Mutational analysis of a minibinder against a DUF4157 domain-containing protein

The starting design was a 93-residue minibinder that rested its second and third helices on a DUF4157 domain-containing protein from Actinomycetota.

Target sequence: MGVERRGDHWVWVGGPVAPGAAATTLGPLILVRRGSAQDRLLMRHEDEHVRQWRMLGVLGFLYRYLGAYVAWRLRRYPHWAAYRRIPLEIQAEWAARRGL

Starting design: NEYVERSLIIEKLLDIVESIFKKNKDKMSDEELKALEDIAFDFQFVGAIANKKLIKSDDKELRKFGRKQLKKINDKYLDFEDAKDELIERRRQ

Folding the sequences together gives this model.
Amino acid sequence: MGVERRGDHWVWVGGPVAPGAAATTLGPLILVRRGSAQDRLLMRHEDEHVRQWRMLGVLGFLYRYLGAYVAWRLRRYPHWAAYRRIPLEIQAEWAARRGL
Amino acid sequence: NEYVERSLIIEKLLDIVESIFKKNKDKMSDEELKALEDIAFDFQFVGAIANKKLIKSDDKELRKFGRKQLKKINDKYLDFEDAKDELIERRRQ
Repeated sequence: MGVERRGDHWVWVGGPVAPGAAATTLGPLILVRRGSAQDRLLMRHEDEHVRQWRMLGVLGFLYRYLGAYVAWRLRRYPHWAAYRRIPLEIQAEWAARRGL
Repeated sequence: NEYVERSLIIEKLLDIVESIFKKNKDKMSDEELKALEDIAFDFQFVGAIANKKLIKSDDKELRKFGRKQLKKINDKYLDFEDAKDELIERRRQ
């Protein structure tokens, strides 16, 4: 039930998660709601975010992630549509569903 | 170039998905809509593979084409997914 090491990163089941999300990835740490920790697709999605954090670094990940989100919101997309269009999110979904 | 051909075919397949959805959505169950989305996701994925190969090309025009097509294919899939989710959510109300 606490923070648990899984390979090259950690998972905190029951940790604080962003509003409206089932999981949040902060560098090498995945925070996930208790009811979502067994969702294989979700966990594979978050594993890709760990890889992205490693490749881009903290500032690189945050700049690309938040920059894209803000750009879509400025184009008047609602929250979930803007979120889905973040390139890092698109890549994570490909990784989860098809192992890209 | 085979990746150019694949990219153009995927674009057409996503247009067909959109047409099927628009013409049939009122007759399709939630399960059928989710199955159509899964097929569309595979089209997006295959299209992404082809266009990422083009983006890594030594040819400047192929890189430009790949970037344009990747954006277009992503837009078509995501617009469809948004519309499908809106329909399913409306049915729950």

On binder helix 2, Phe41, Gln44, Phe45, Ala48 and Lys52 gathered around target Trp94, while Glu37, Asp38 and Asp42 formed salt bridges in the target's Arg97–Arg98 region. On helix 3, Leu78 lay against target Arg84, Arg85 and Ile90, with Asp79, Glu81, Asp82 and Asp85 nearby. All structures and binding changes described here were computational predictions, not observations. Each variant was made from, and compared with, the best binder so far, called the baseline.

1. Glutamate 81, which rested against target Arg84, was mutated to lysine. The prediction was a worse binder. Lys81 placed a positive charge beside that arginine, and repulsion was the likely cause.

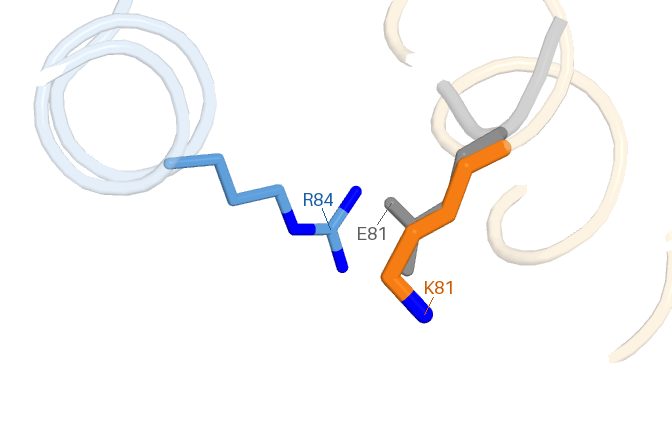
Glutamate 81 to lysine near target Arg84, with the old side chain gray, the new one orange and the target blue. Throughout, dashed lines are the polar contacts of just the one model drawn; only those that persist from model to model count as bonds in the text.

2. Aspartate 79, salt-bridged to target Arg85, was mutated to asparagine. With this mutation, affinity was expected to hold roughly steady, and the baseline was kept. Asn79 hydrogen-bonded to the same arginine, suggesting that a neutral polar partner sufficed.

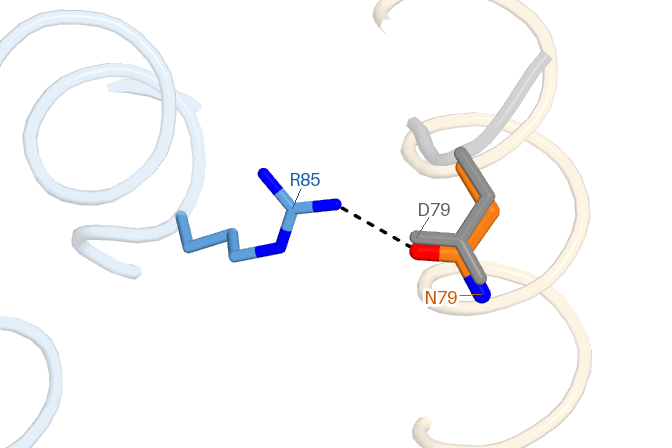
Aspartate 79 to asparagine, with target Arg85.

3. Glutamate 37 to isoleucine was combined with aspartate 85 to asparagine. The original acids bridged to target Arg97 and Arg84, respectively. The pair greatly destabilized the modelled complex. No reliable pose emerged; removing negative charge from both helices may have been too costly.

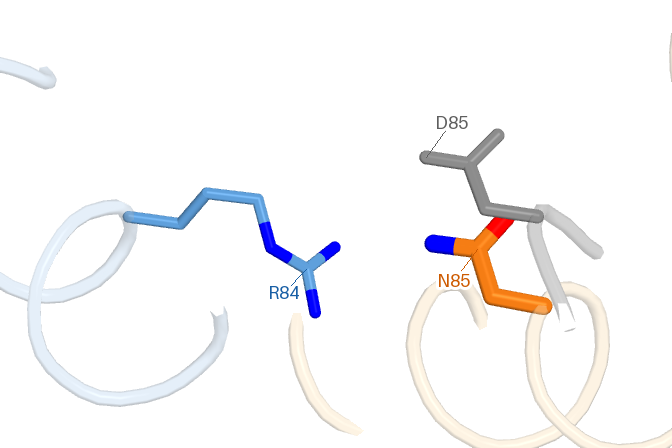
Aspartate 85 to asparagine, with target Arg84.

4. Glutamate 37, the partner of target Arg97, was mutated to alanine. The model indicated essentially no change in binding, and the baseline stood. Ala37 made no lasting contact, and binder Glu81 left target Arg84. The salt bridge at position 37 therefore appeared dispensable by itself.

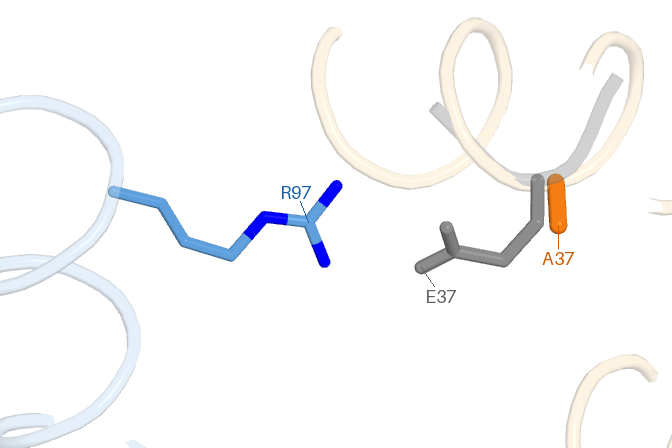
Glutamate 37 to alanine, with target Arg97.

5. Glutamate 31 to lysine accompanied phenylalanine 45 to isoleucine. Glu31 had no stable target contact, whereas Phe45 lay against target Trp94, Arg98 and Leu100. Predicted affinity rose, and this variant became the baseline. Lys31 stayed out of contact and Ile45 kept the same neighbors. The compact, branched side chain may have fitted better, but the contacts did not explain the gain or assign it to either mutation.

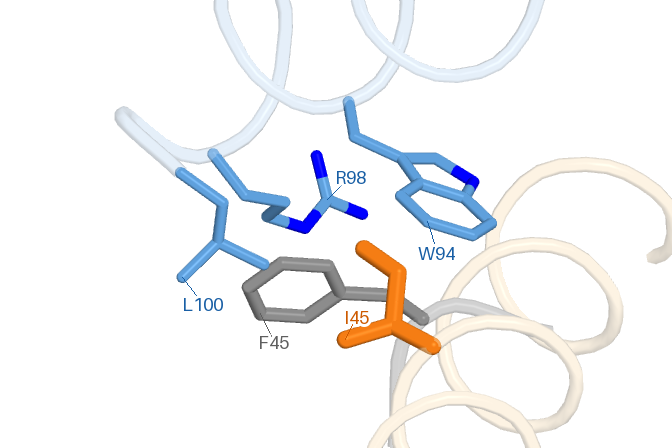
Phenylalanine 45 to isoleucine, with target Trp94, Arg98 and Leu100.

6. Aspartate 38, salt-bridged to target Arg97 and Arg98, was mutated to glutamate. This left the computed stability of the complex about the same and was not adopted. Glu38 kept both partners, which suggested room for a longer acid.

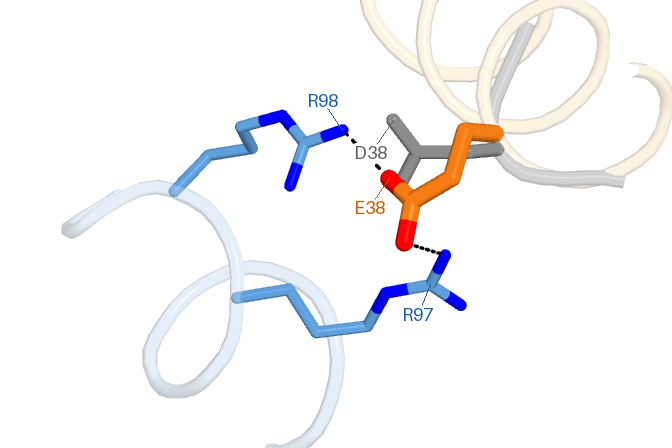
Aspartate 38 to glutamate, with target Arg97 and Arg98.

7. Leucine 78, then touching target Arg85 and Ile90, was mutated to phenylalanine. The result was a better predicted binder and a new baseline. Phe78 also reached target Arg84 and made a backbone hydrogen bond with Arg85, while binder Asp38 gained one with target Arg98. The flat ring probably packed more fully against the arginines and isoleucine.

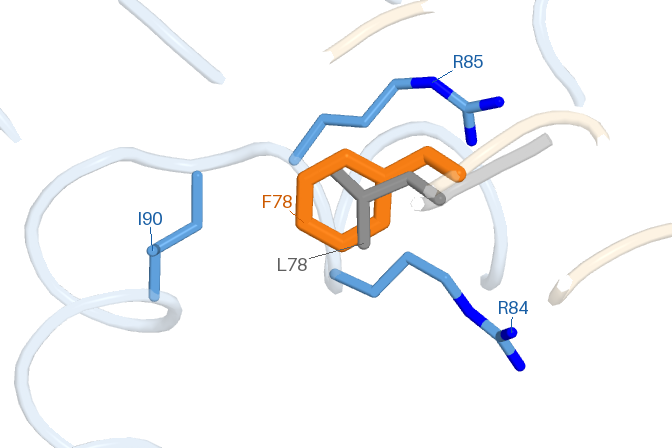
Leucine 78 to phenylalanine, with target Arg84, Arg85 and Ile90.

8. Phenylalanine 78 to leucine was paired with aspartate 79 to glutamine. Phe78 lay against target Arg84, Arg85 and Ile90, and Asp79 bridged to Arg85. Modelled affinity fell sharply. Leu78 kept those neighbors, but Gln79 only grazed Arg85, and the backbone hydrogen bonds gained in variant 7 disappeared. New contacts from binder Asn74 to target Ile90 and binder Asp75 to target Arg85 apparently could not offset these losses.

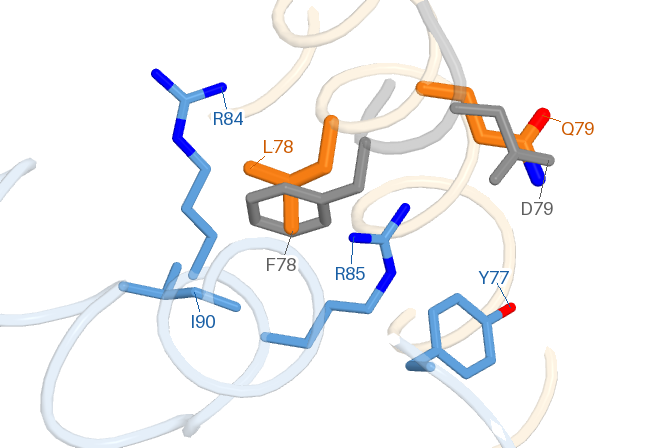
Phenylalanine 78 to leucine and aspartate 79 to glutamine, with target Arg84, Arg85 and Ile90.

9. Isoleucine 45, nestled among target Trp94, Arg98 and Leu100, was mutated to tyrosine. The mutation was predicted to destabilize the complex severely. Tyr45 lost contact with Arg98. Since phenylalanine had been accommodated here, the added hydroxyl may have been too long or polar for the site.

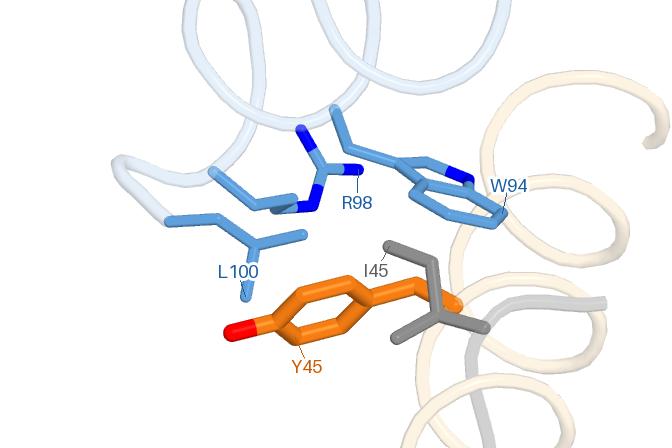
Isoleucine 45 to tyrosine, with target Trp94, Arg98 and Leu100.

10. Alanine 48 to methionine was combined with phenylalanine 78 to glutamine. Ala48 touched target Trp94, and Phe78 covered target Arg84, Arg85 and Ile90. The prediction was a far worse binder, with no dependable pose. Crowding at the tryptophan, loss of nonpolar packing at position 78, or both could have been responsible.

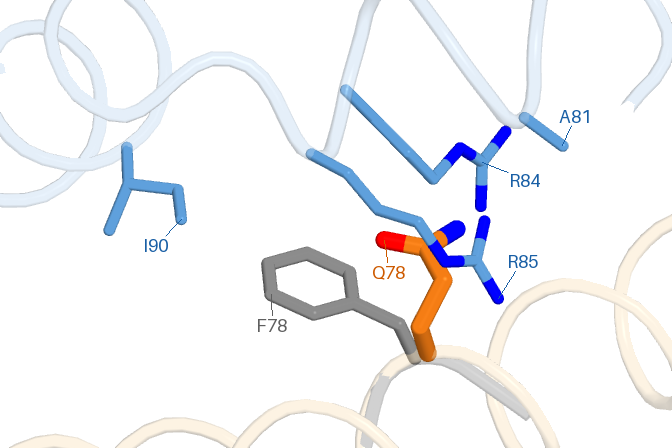
Phenylalanine 78 to glutamine, overlaid on the baseline pose, with target Ala81, Arg84, Arg85 and Ile90.

11. Glutamine 44 to aspartate accompanied aspartate 85 to arginine. Gln44 hydrogen-bonded to and lay against target Trp94, and Asp85 bridged to target Arg84. Affinity was expected to drop steeply, and the binder's placement became uncertain. The shorter residue may have missed the tryptophan, and the new arginine may have repelled target Arg84.

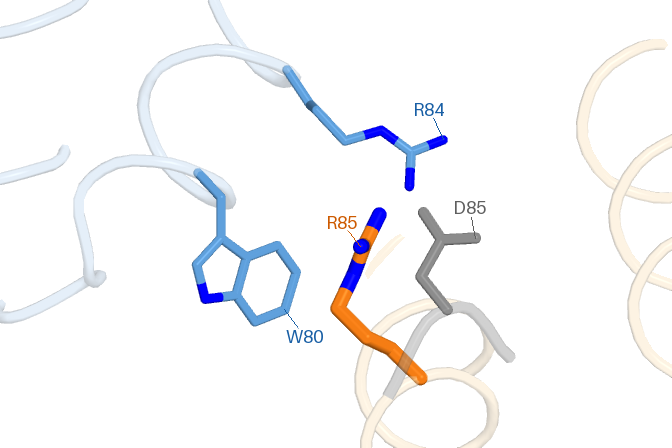
Aspartate 85 to arginine, with target Trp80 and Arg84.

12. Glutamate 81 to lysine was paired with glutamate 86 to isoleucine. Glu81 now both touched and bridged to target Arg84, while Glu86 had no persistent contact. Together they stabilized the modelled complex, and both were carried forward. Binder Ile86 and Asp82 now packed against target Trp80, although Gln44 lost its packing on target Trp94 and Phe78 its backbone hydrogen bond. Lys81 leaned on target Arg84, close to the like charges of that residue and Arg97. Because lysine alone had been unfavorable in variant 1, the new nonpolar contact was the likelier source of the gain, though Ile86 was never tested alone.

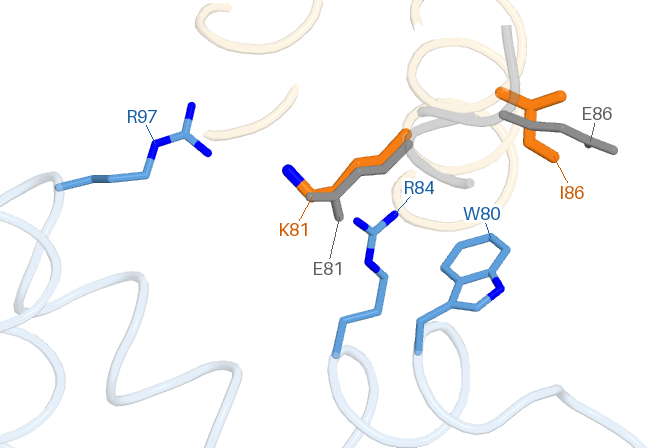
Glutamate 81 to lysine and glutamate 86 to isoleucine, with target Trp80, Arg84 and Arg97.

13. Glutamate 37, still bridged to target Arg97, was mutated to arginine. This gave a much worse predicted binder that could not be placed reliably. Alanine had been tolerated earlier, so repulsion from Arg97 seemed a better explanation than the lost bridge alone.

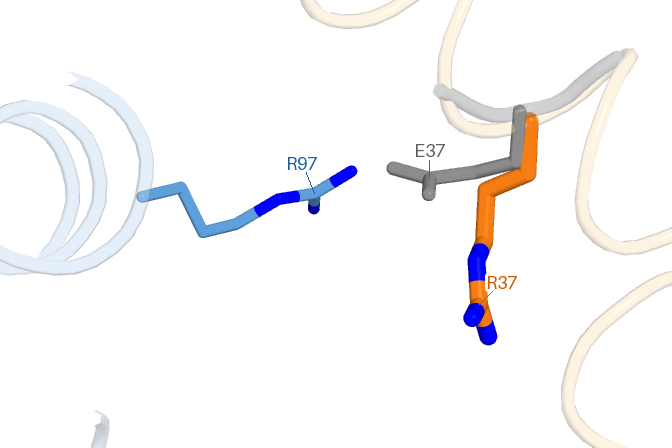
Glutamate 37 to arginine, overlaid on the baseline pose, with target Arg97.

14. Glutamate 37 to aspartate was combined with aspartate 75 to isoleucine. Glu37 paired with target Arg97, and Asp75 only brushed target Trp72. Computed affinity fell greatly, and no trustworthy pose remained. Position 37 kept its charge, so suspicion fell on Ile75, but the earlier contacts offered no clear explanation.

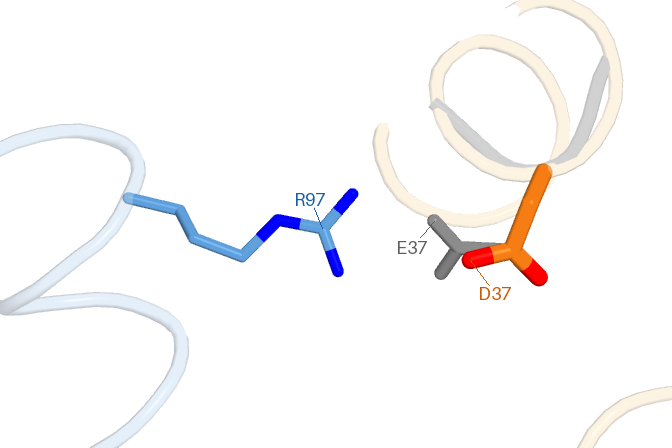
Glutamate 37 to aspartate, overlaid on the baseline pose, with target Arg97.

15. Isoleucine 45 to threonine accompanied phenylalanine 78 to tryptophan. Ile45 sat against target Trp94, Arg98 and Leu100, and Phe78 against target Arg84, Arg85 and Ile90. The pair strongly destabilized the predicted complex, leaving its geometry unresolved. Threonine may have been too small and polar, or tryptophan too bulky.

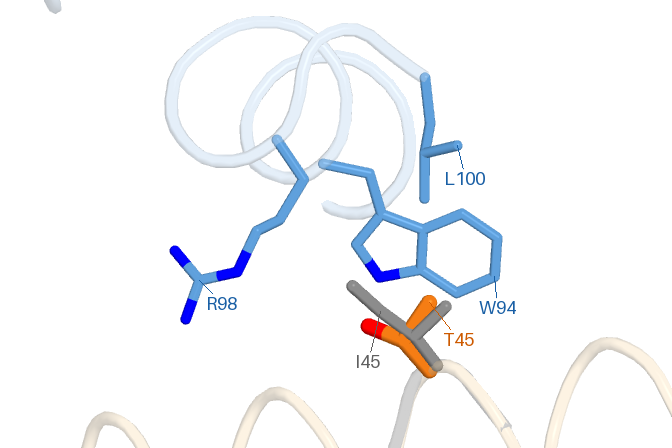
Isoleucine 45 to threonine, overlaid on the baseline pose, with target Trp94, Arg98 and Leu100.

16. Glutamate 37 to lysine was paired with aspartate 38 to glutamate. Both original acids bridged to target Arg97, and Asp38 also held target Arg98. The model returned a far worse binder without a settled pose. Glu38 had made little difference earlier, so positive charge at position 37 was the probable cause, consistent with variant 13.

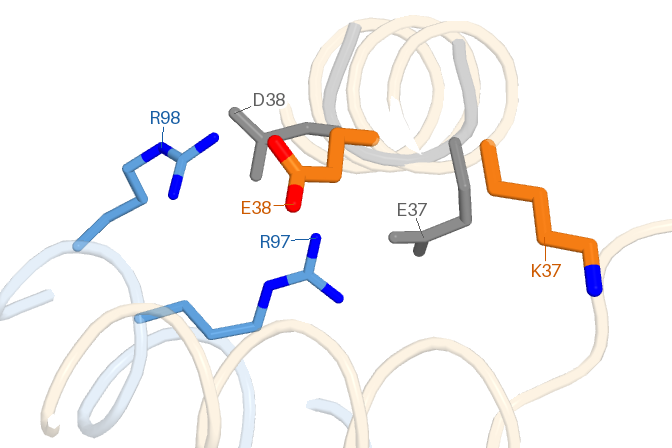
Glutamate 37 to lysine and aspartate 38 to glutamate, overlaid on the baseline pose, with target Arg97 and Arg98.

17. Aspartate 42, salt-bridged to target Arg98, was mutated to tyrosine. Expected affinity dropped sharply, and the model found no convincing arrangement. A large neutral ring could not replace the charge pairing and may also have crowded the interface.

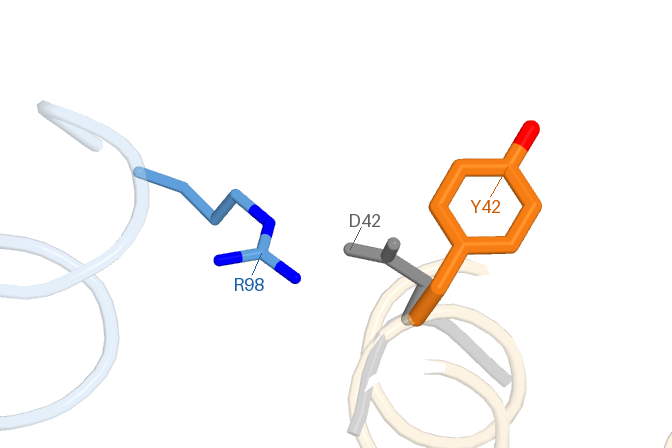
Aspartate 42 to tyrosine, overlaid on the baseline pose, with target Arg98.

18. Lysine 52, by then only skimming target Trp94, was mutated to glutamate. This greatly destabilized the computed complex. Glu52 remained equally marginal, but binder Asp38 lost its salt bridge and backbone hydrogen bond with target Arg98, while Gln44 and Phe78 regained the contacts lost in variant 12. The binder may have shifted; the local contacts did not explain the result.

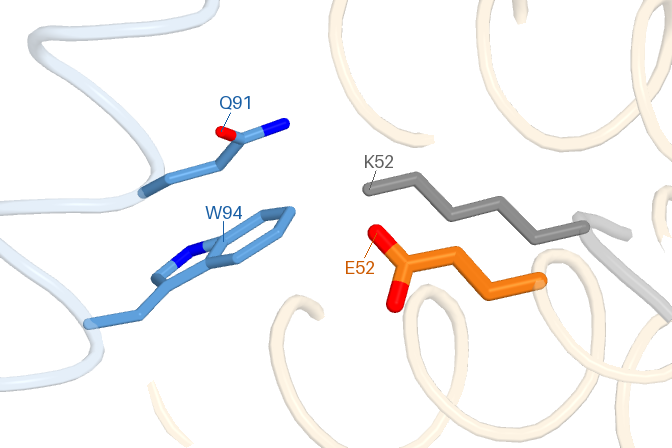
Lysine 52 to glutamate, with target Gln91 and Trp94.

19. Isoleucine 45 to leucine was combined with phenylalanine 78 to leucine. Ile45 contacted target Trp94, Arg98 and Leu100, and Phe78 contacted target Arg84, Arg85 and Ile90. The prediction was a much worse binder. Both leucines kept these neighbors, and binder Gln44 and Lys52 packed against target Trp94, but binder Asp38 lost its backbone hydrogen bond with target Arg98. Side-chain shape probably mattered, as variant 7 had suggested for position 78.

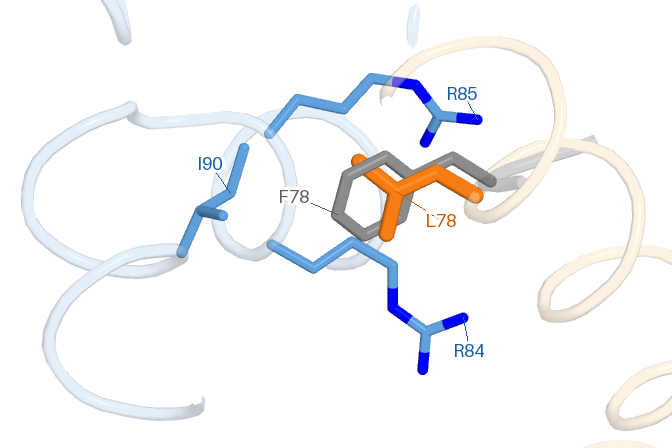
Phenylalanine 78 to leucine, with target Arg84, Arg85 and Ile90.

Variant 12 was the best design overall, carrying Lys31, Ile45, Phe78, Lys81 and Ile86. It was predicted to bind far better than the starting design, with a confidently modelled interface.

Final design: NEYVERSLIIEKLLDIVESIFKKNKDKMSDKELKALEDIAFDFQIVGAIANKKLIKSDDKELRKFGRKQLKKINDKYFDFKDAKDILIERRRQ

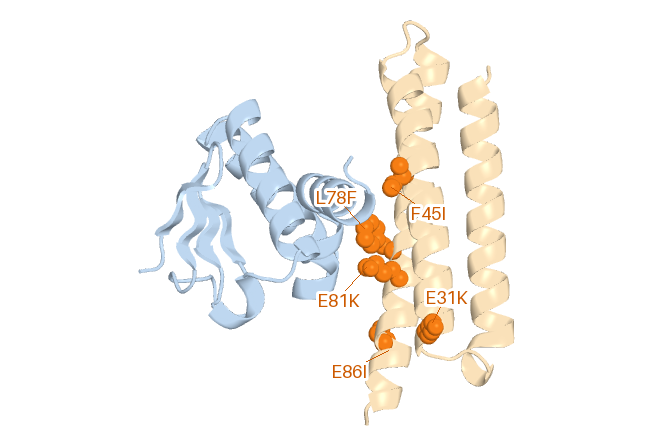
The final complex, with the target pale blue, the binder pale orange and side chains differing from the start as orange spheres.

The predictions favored well-fitted nonpolar side chains surrounded by acids facing the target's arginines. On binder helix 2, Phe41, Ile45 and Ala48 packed around target Trp94, with Gln44 supplying a hydrogen bond. On helix 3, phenylalanine was preferred at position 78, and Ile86 appeared to extend the interface to target Trp80. Binder Asp38 and Asp42 engaged target Arg98, Asp38 also held Arg97, and Asp82 and Asp85 engaged target Arg84. Position 37 tolerated alanine, 38 glutamate and 79 asparagine.

The predictions disfavored positive charge at binder position 37, tyrosine at 42 or 45, and glutamate at 52. Every variant that replaced Phe78 or Asp85 also fared badly, though each carried a second mutation. Lysine at 81 was unfavorable alone and was retained only alongside Ile86.